# Side-chain swaps in a minibinder against ALKBH7

The target was ALKBH7, the mitochondrial alpha-ketoglutarate-dependent dioxygenase alkB homolog 7: AGLALWPGFLSAREEAGLARELEPLLRRQRYQPQHWDRAIHGYRETEKSQWSQESLAILQRVWDTAFPPGVPQLSLVHVLDLEKSGYIKPHVDSVKFCGCTIAGLSLLSASVMRLVSEKTPEDWVELLLEPRSLYILRGPARYEFTHEILRDEESFFDGRKVPRERRVSVVCRNLPAPPTLT

The starting binder had 73 residues: MKDYNVDFDALTNEEKEYAVFLIRVGLGSGKLTKKQVKQIALKNDTIKTDKQKKAILEFIDWKADIFGLSDEQ

The two are predicted to dock like this:
């Protein structure tokens, strides 16, 4: 219900190109132990608006896949870098300040995303986010389920260990209408 | 990177989320300057005390810097 996963959305060359383009920006930051929202741990982040032609082509494919035709491309794309010990606790992105669709590219390493219904916690699902994959959250998955990236000691998929390593995600979101300036 | 001492506990998460939203929509698009983003954030009716005002202004400076916006480089 509103959840999609596209393994192999990127080629290895596309992944390497994105990672190479992002590394100088990410290296400017030190890893932080905890984000102010208290969900993200062991992270650094940036937002990027100016992209190489090759990266723009990739991002255009993400937008075309995840968002309806005619939605304007957003100027800023969120980039999140989790170190090996980093993880994300269960959360729902802001209903008031983030739009209806989240589309994320996973780079560098595999991780497990768990989504848990807030209303009925026995209703949950796990996704293996392999490098070069695209996940999409809409509808119930976006609004009614928490999502998290499991820490290393919990990181298993179908009974097999998925070791946490440094992971970079490139996250596209649409936005709600801007607030009025009154 | 500059050193920041943001008083996160002086602000609710909603206030911080709003500031991030203003940075993305206004500053990231080029439609607003950082000064204008700060002015709008201070008009939020939940930002009342001097402690809150100092915190939201430092938060905006910090997030804009992290996002590479208004960077002189």
């Amino acid at each position: 219900a509103g959840l999609a996963l596209w393994p192999g959305f990127l080629s290895a060359r596309e992944e390497a190109g994105l990672a190479r383009e992002l590394e100088p920006l990410l290296r400017r930051q030190r890893y932080q132990p905890q984000h102010w929202d208290r969900a993200i741990h062991g992270y650094r982040e940036t937002e990027k608006s100016q992209w190489s032609q090759e990266s723009l082509a990739i991002l255009q494919r993400v937008w075309d896949t995840a968002f309806p035709p005619g939605v304007p491309q957003l100027s800023l794309v969120h980039v999140l870098d989790l170190e090996k010990s980093g993880y994300i606790k269960p959360h729902v992105d802001s209903v008031k300040f983030c739009g209806c669709t989240i589309a994320g590219l996973s780079l560098l390493s595999a991780s497990v995303m768990r989504l848990v219904s807030e209303k009925t916690p026995e209703d949950w699902v796990e996704l293996l986010l392999e490098p070069r994959s695209l996940y999409i959250l809409r509808g119930p998955a976006r609004y009614e389920f928490t999502h998290e990236i499991l820490r290393d000691e919990e990181s298993f998929f179908d009974g097999r260990k998925v070791p946490r390593e440094r992971r970079v995600s490139v996250v596209c979101r649409n936005l709600p209408a801007p607030p009025t300036l009154t | 990177m500059k050193d920041y001492n943001v008083d996160f506990d002086a602000l609710t998460n909603e206030e911080k989320e709003y500031a991030v939203f203003l940075i993305r929509v206004g500053l990231g698009s080029g439609k607003l300057t950082k000064k204008q983003v700060k002015q709008i954030a201070l008009k939020n009716d939940t930002i009342k005390t001097d402690k809150q005002k100092k915190a939201i202004l430092e938060f905006i400076d910090w997030k804009a810097d992290i996002f590479g916006l208004s960077d002189e480089q």

The site consisted mostly of target loops, carrying Trp36, Lys96, Phe97, Leu74 to Leu76, Pro176 and Pro179, plus a strand running from Glu45 to Glu47. The binder met it mainly with its first and third helices.

Nothing here was measured: the structures were computed, and each change in binding reflects how a structure prediction model rated that variant's interface. Every variant was made from the baseline, meaning the best design up to that point. Swapped residues always belong to the binder.

## Glutamate in place of Ser29, tyrosine in place of Phe59, glutamine in place of Glu72

Ser29, in the first helix, grazed target Ser75, while Phe59, in the third, rested on target Trp36. Glu72, in the tail, had no steady partner. The variant was a poorer predicted binder. The model could not place it reliably, leaving no contacts to explain why.

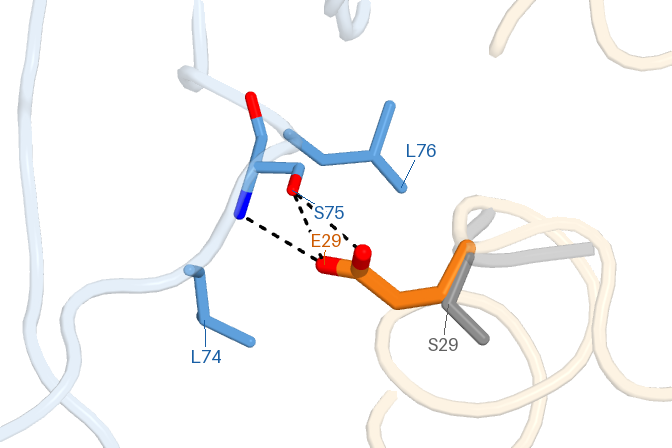
Glutamate in place of Ser29 near target Leu74, Ser75 and Leu76, with the old side chain gray, the new one orange and target residues blue. Each close-up shows one of several predicted models, with close polar atoms joined by dashes; the text goes by what most predictions agree on, which may be fewer bonds.

## Methionine in place of Glu17, tyrosine in place of Phe21

On the first helix, Glu17 lay against target Trp36 and Phe97, and Phe21 against target Phe97, Pro176 and Pro179. Predicted binding was essentially unchanged, so the starting design remained the baseline. Both replacements kept those partners, suggesting that they covered this nonpolar surface about as well as the originals.

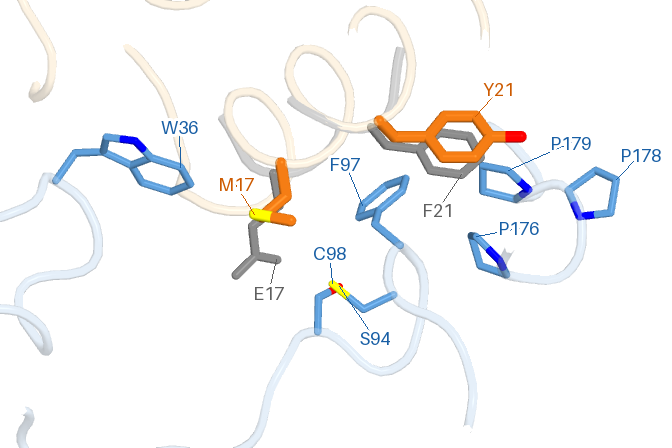
Methionine in place of Glu17 and tyrosine in place of Phe21, with target Trp36, Phe97, Pro176 and Pro179.

## Threonine in place of Asp9, proline in place of Leu69

Both positions were in loops, Asp9 forming a salt bridge with target Arg38 and Leu69 touching target Leu76. The modelled interaction got weaker, and its geometry was uncertain. Threonine cannot supply the charge and proline restricts the backbone, so either could have been responsible.

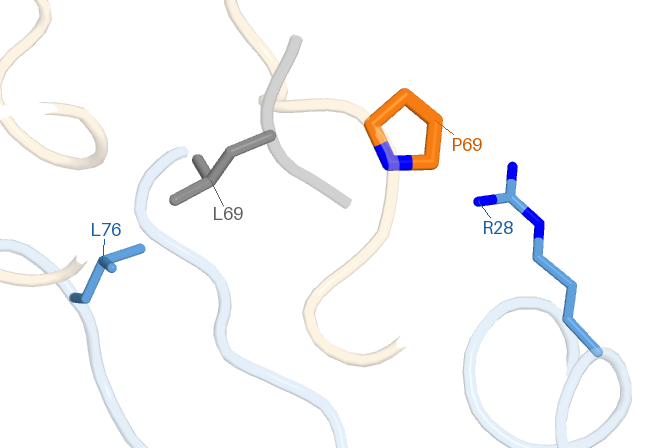
Proline in place of Leu69, with target Arg28 and Leu76.

## Glutamine in place of Asn13, tyrosine in place of Phe59

Asn13 and Phe59 contacted target Trp36 from different helices. By the model, this variant was much less likely to bind. No dependable structure emerged to show why two such conservative swaps mattered.

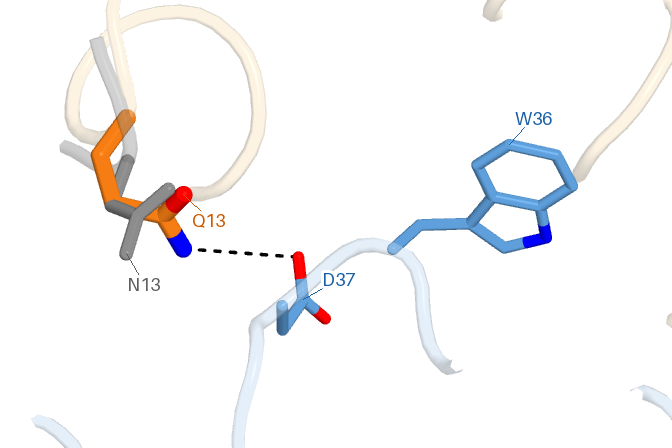
Glutamine in place of Asn13, beside target Trp36 and Asp37.

## Leucine in place of Lys16, glutamate in place of Ser29, tyrosine in place of Phe59, glutamine in place of Glu72

This repeated the first variant and added a swap at Lys16, which leaned on target Trp36 from the first helix. The result was a better predicted binder, and all four swaps entered the baseline.

Leu16 sat against target Trp36, Tyr59 hydrogen-bonded to that same tryptophan, and Glu29 hydrogen-bonded to the side chain and backbone of target Ser75. Gln72 had no lasting contact. Only Leu16 separated this from the first variant, so it made the difference in this combination, probably by giving the indole ring an uncharged, greasy neighbour.

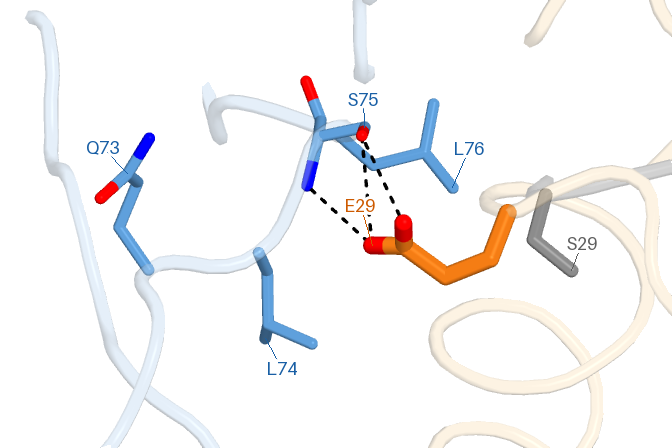
Glutamate in place of Ser29, alongside target Gln73 to Leu76.

## Glutamine in place of Asn13, aspartate in place of Glu14

Asn13 touched target Trp36, and its helix neighbour Glu14 formed a salt bridge with target Lys96. Predicted binding was sharply reduced. Both contacts survived, although binder Leu69 left target Leu76. The shorter acid may have shifted the binder, but the contacts offered little explanation for so large a drop.

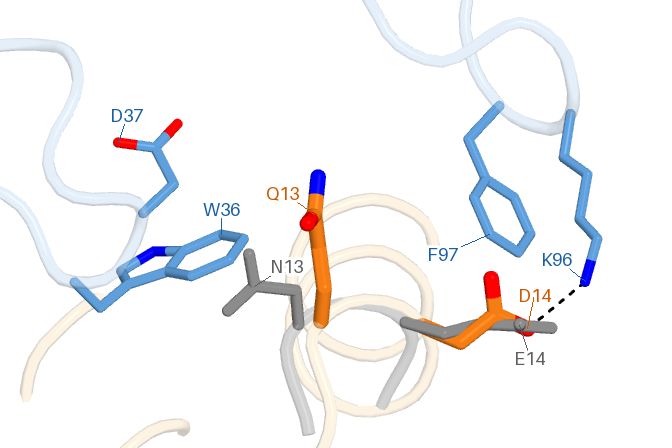
Glutamine in place of Asn13 and aspartate in place of Glu14, with target Trp36, Asp37, Lys96 and Phe97.

## Lysine in place of Leu16, threonine in place of Glu29, arginine in place of Ile66

Leu16 covered target Trp36 and Glu29 held target Ser75. Ile66, on the third helix, touched target Gln29 and Thr46, with a backbone hydrogen bond to the latter. The modelled interaction became far weaker, with no trustworthy placement. Losing Leu16 plausibly contributed, though the other swaps may also have hurt.

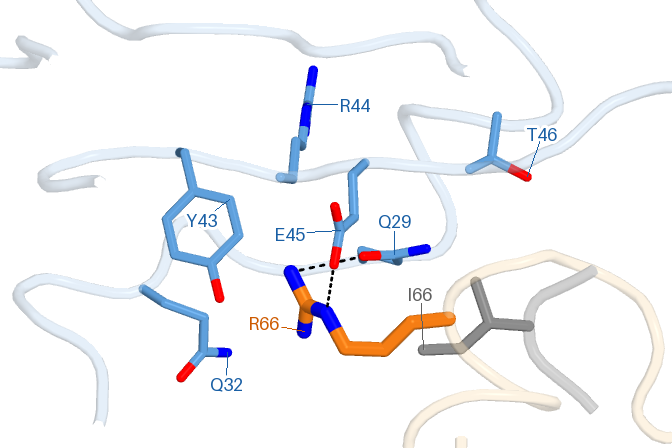
Arginine in place of Ile66, near target Gln29, Glu45 and Thr46.

## Methionine in place of Arg24, histidine in place of Val25

In the first helix, Arg24 paired with target Glu47 and touched target Leu74, despite the like charge of target Arg173 nearby. Val25 contacted target Leu175. This was a much poorer predicted binder, and the model settled on no clear arrangement. Removing the salt bridge or putting a polar ring against leucine could each have been costly.

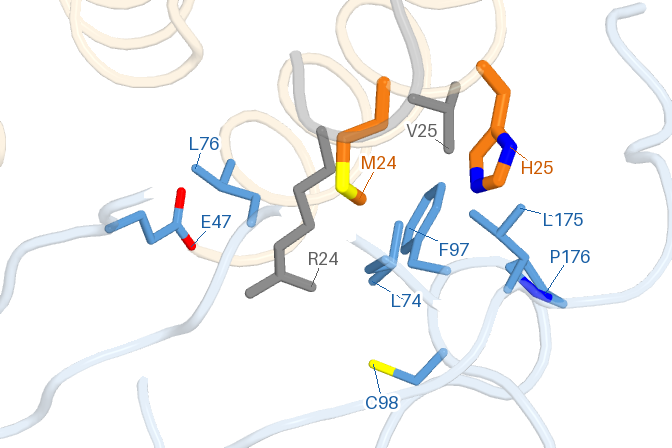
Methionine in place of Arg24 and histidine in place of Val25, with target Glu47, Leu74 and Leu175.

## Tyrosine in place of Phe21, proline in place of Asp45

Phe21 lay on target Phe97 and Pro176, whereas Asp45, in a binder loop, had no consistent partner. Predicted binding improved greatly, and this became the baseline.

Tyr21 also reached target Pro179, binder Glu14 picked up target Phe97, and Pro45 just brushed target Thr182. Aromatic rings stack well on prolines, and Pro45 may have stiffened its loop. Tyr21 had brought no gain alongside Met17 earlier, so it could not be given sole credit.

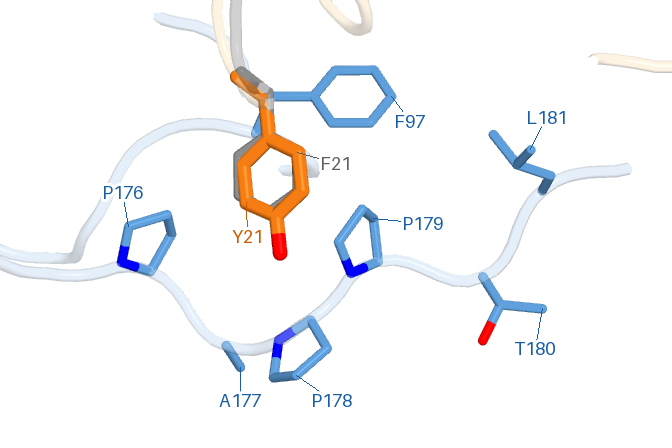
Tyrosine in place of Phe21, with target Phe97 and Pro176 to Leu181.

## Histidine in place of Glu17, glutamine in place of Arg24, asparagine in place of Lys63

Glu17 touched target Trp36, Ser94 and Phe97. Arg24 and the third helix's Lys63 formed salt bridges with target Glu47 and Glu45, respectively. The model found binding far less likely and gave no convincing complex. Both positive charges facing the acidic strand were gone, a reasonable suspect.

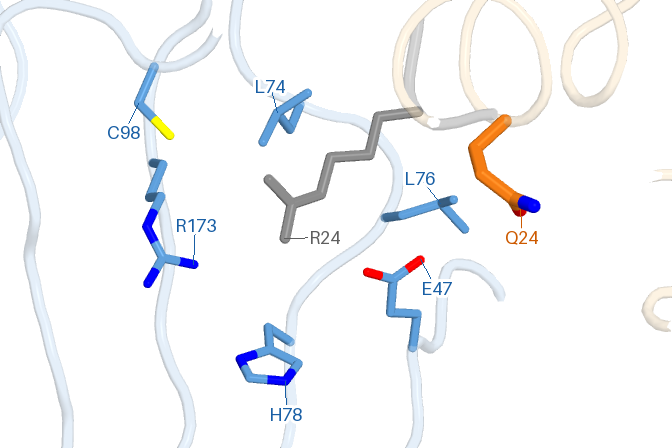
Glutamine in place of Arg24, near target Glu47, Leu74, Leu76 and Arg173.

## Threonine in place of Asn13, valine in place of Glu17, aspartate in place of Tyr21, serine in place of Gly28

Along the first helix, Asn13 and Glu17 met target Trp36, Tyr21 covered target Phe97 and two prolines, and Gly28 skimmed target Ser75 and Leu76. Predicted binding fell steeply, and the binder's position was unresolved. Aspartate probably suited the nonpolar patch badly, while threonine and valine, branched near the backbone, may have weakened the helix.

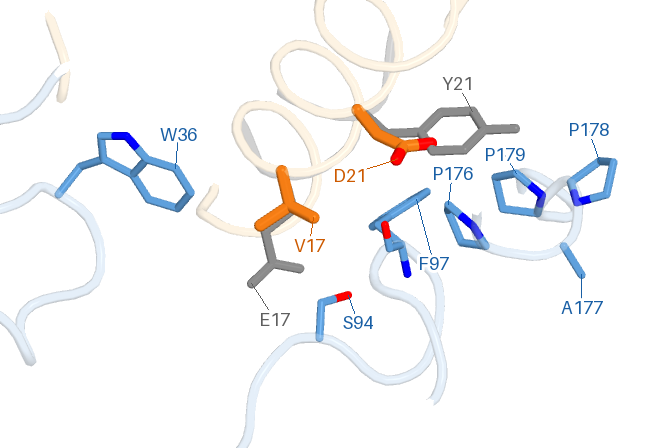
Aspartate in place of Tyr21 and valine in place of Glu17, overlaid on the baseline's pose, with target Trp36, Phe97, Pro176 and Pro179.

## Phenylalanine in place of Leu16, serine in place of Gly28, histidine in place of Pro45

Leu16 rested on target Trp36, while Gly28 and Pro45 made only glancing contacts, near target Leu76 and Thr182 respectively. The modelled interaction got much weaker. Phe16 kept the tryptophan, Ser28 pressed against target Leu76 and His45 had no steady partner. Binder Glu14 lost target Phe97 and binder Tyr21 lost target Pro176, so added bulk may have displaced the helix.

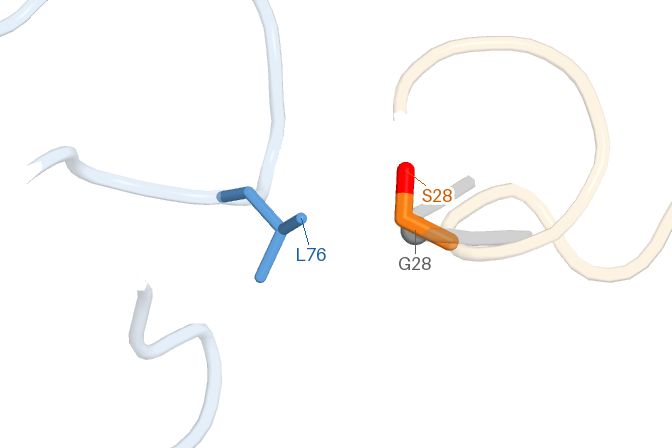
Serine in place of Gly28, beside target Leu76.

## Asparagine in place of Glu14, valine in place of Leu16

Glu14 paired with target Lys96 and touched target Phe97, and Leu16 contacted target Trp36. A far poorer predicted binder resulted. Asn14 scarcely reached either partner. Val16 still touched the tryptophan, but binder Tyr59 lost its hydrogen bond there. Shortening both side chains seemed to loosen two attachment points at once.

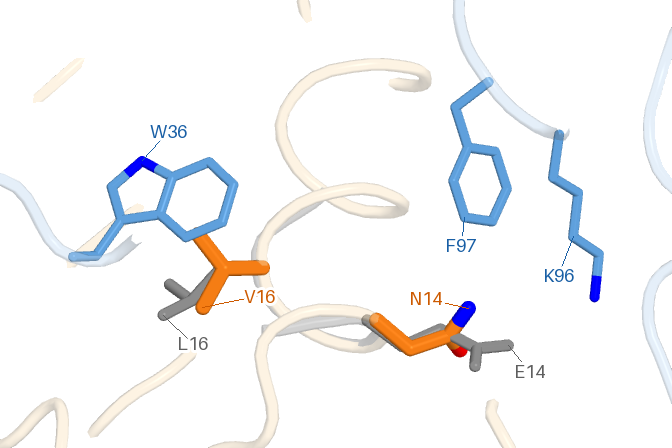
Asparagine in place of Glu14 and valine in place of Leu16, with target Trp36, Lys96 and Phe97.

## Leucine in place of Met1, lysine in place of Leu16, phenylalanine in place of Tyr59, methionine in place of Lys63

Met1, at the N-terminus, touched target Arg28. Leu16 and Tyr59 engaged target Trp36, and Lys63 paired with target Glu45. Predicted binding was heavily reduced.

Leu1 moved to target Gln29, and the other three replacements all touched target Trp36. However, the hydrogen bond and salt bridge were gone, and Lys16 sat near the like charge of target Arg38. Nonpolar contact apparently did not make up for these changes.

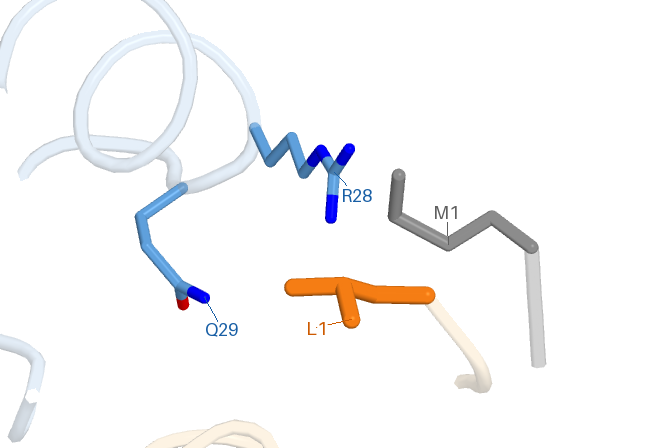
Leucine in place of Met1, with target Arg28 and Gln29.

## Leucine in place of Glu14, serine in place of Arg24

These residues formed salt bridges with target Lys96 and Glu47, respectively. Binding became much less likely according to the model, which could not dock the variant with confidence. Neither replacement is charged, so the first helix presumably lost both electrostatic anchors.

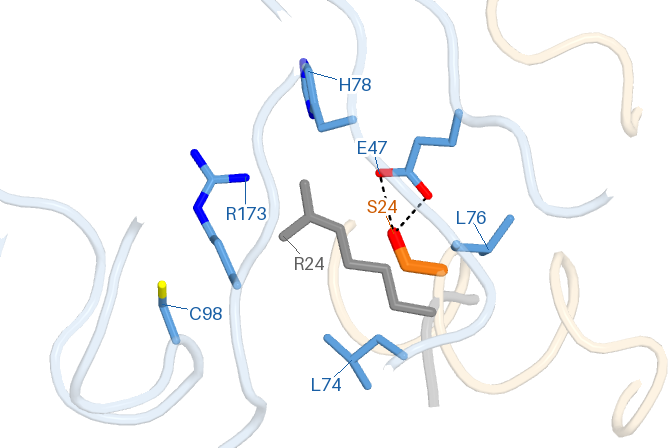
Serine in place of Arg24, near target Glu47, Leu74, Leu76 and Arg173.

## Aspartate in place of Glu14, tryptophan in place of Val20, isoleucine in place of Leu69

Glu14 met target Lys96 and Phe97, Val20 in the same helix grazed target Trp36, and Leu69 lay on target Leu76. The modelled interaction weakened considerably.

Asp14 kept its partners, and Trp20 touched target Trp36 and His78 and hydrogen-bonded to target Glu47. Yet Ile69 hardly reached target Leu76, and binder Arg24 lost it. The large ring may have crowded the interface, although Asp14 had also appeared in an earlier steep drop.

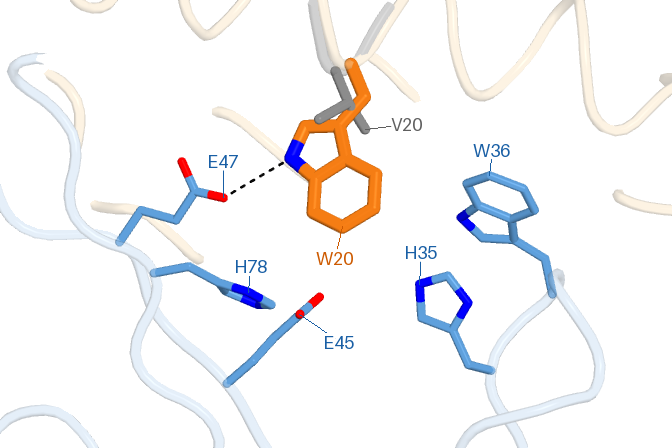
Tryptophan in place of Val20, among target Trp36, Glu47 and His78.

## Glutamine in place of Asn13, methionine in place of Glu17, aspartate in place of Glu58

Asn13 touched target Trp36, and Glu17 spanned target Trp36, Ser94 and Phe97. Glu58, on the third helix, had no regular target contact. Predicted binding improved, and all three swaps were carried forward.

Gln13 extended to target Asp37, Met17 kept all three partners, and binder Val20 settled onto target Trp36. Asp58 still had no partner. An uncharged methionine plausibly suited the space between two aromatic rings. Still, Gln13 had appeared in two losses and Met17 in a tie, so any benefit seemed to depend on context.

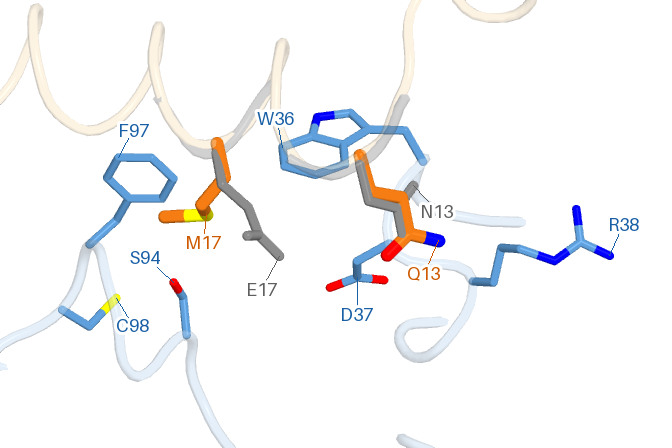
Glutamine in place of Asn13 and methionine in place of Glu17, with target Trp36, Asp37, Ser94 and Phe97.

## Leucine in place of Met1, arginine in place of Asp3, methionine in place of Phe67, glutamine in place of Leu69

Met1 touched target Arg28, and nearby Asp3 had no steady partner. Phe67, on the third helix, covered target Thr46, Glu47 and Leu76, the last shared with Leu69. The variant was a poorer predicted binder.

Leu1 kept its contact and Arg3 made none. Met67 retained only target Leu76, while Gln69 drifted to faint contacts with target Leu25 and Arg28. Thinner packing in this region was the likeliest cause.

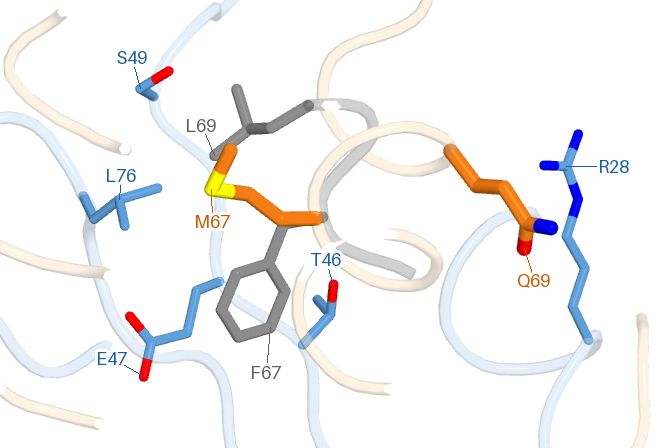
Methionine in place of Phe67 and glutamine in place of Leu69, with target Arg28, Thr46, Glu47 and Leu76.

## The design and what the target wants

The best design overall came from the variant that added Gln13, Met17 and Asp58, on top of Leu16, Tyr21, Glu29, Pro45, Tyr59 and Gln72. It was a far better predicted binder than the start, with a confidently modelled interface.

Its sequence was: MKDYNVDFDALTQEELMYAVYLIRVGLGEGKLTKKQVKQIALKNPTIKTDKQKKAILDYIDWKADIFGLSDQQ

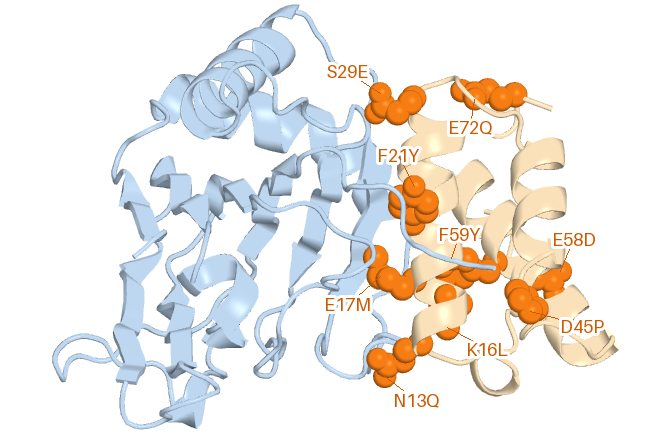
The whole complex, with the target pale blue, the binder pale orange and side chains that differ from the start as orange spheres.

The predictions favored a mostly nonpolar collar around target Trp36, made of binder Phe8, Gln13, Leu16, Met17 and Val20, with a hydrogen bond from Tyr59. Leu16 had the most direct support, since the other swaps were only ever tested in groups. They also favored an aromatic ring at binder position 21 against target Phe97 and the prolines, and hydrophobic bulk at positions 67 and 69 over target Leu76.

Around that packing, the model preferred long side chains with matching polar partners: binder Glu14 with target Lys96, Arg24 with target Glu47, Lys63 with target Glu45, and Glu29 with target Ser75. Every variant that replaced Glu14, Arg24 or Lys63 had much weaker predicted binding. The predictions likewise argued against giving up Leu16, putting an acid at position 21, or adding bulk at positions 20 and 28, even where that created new contacts.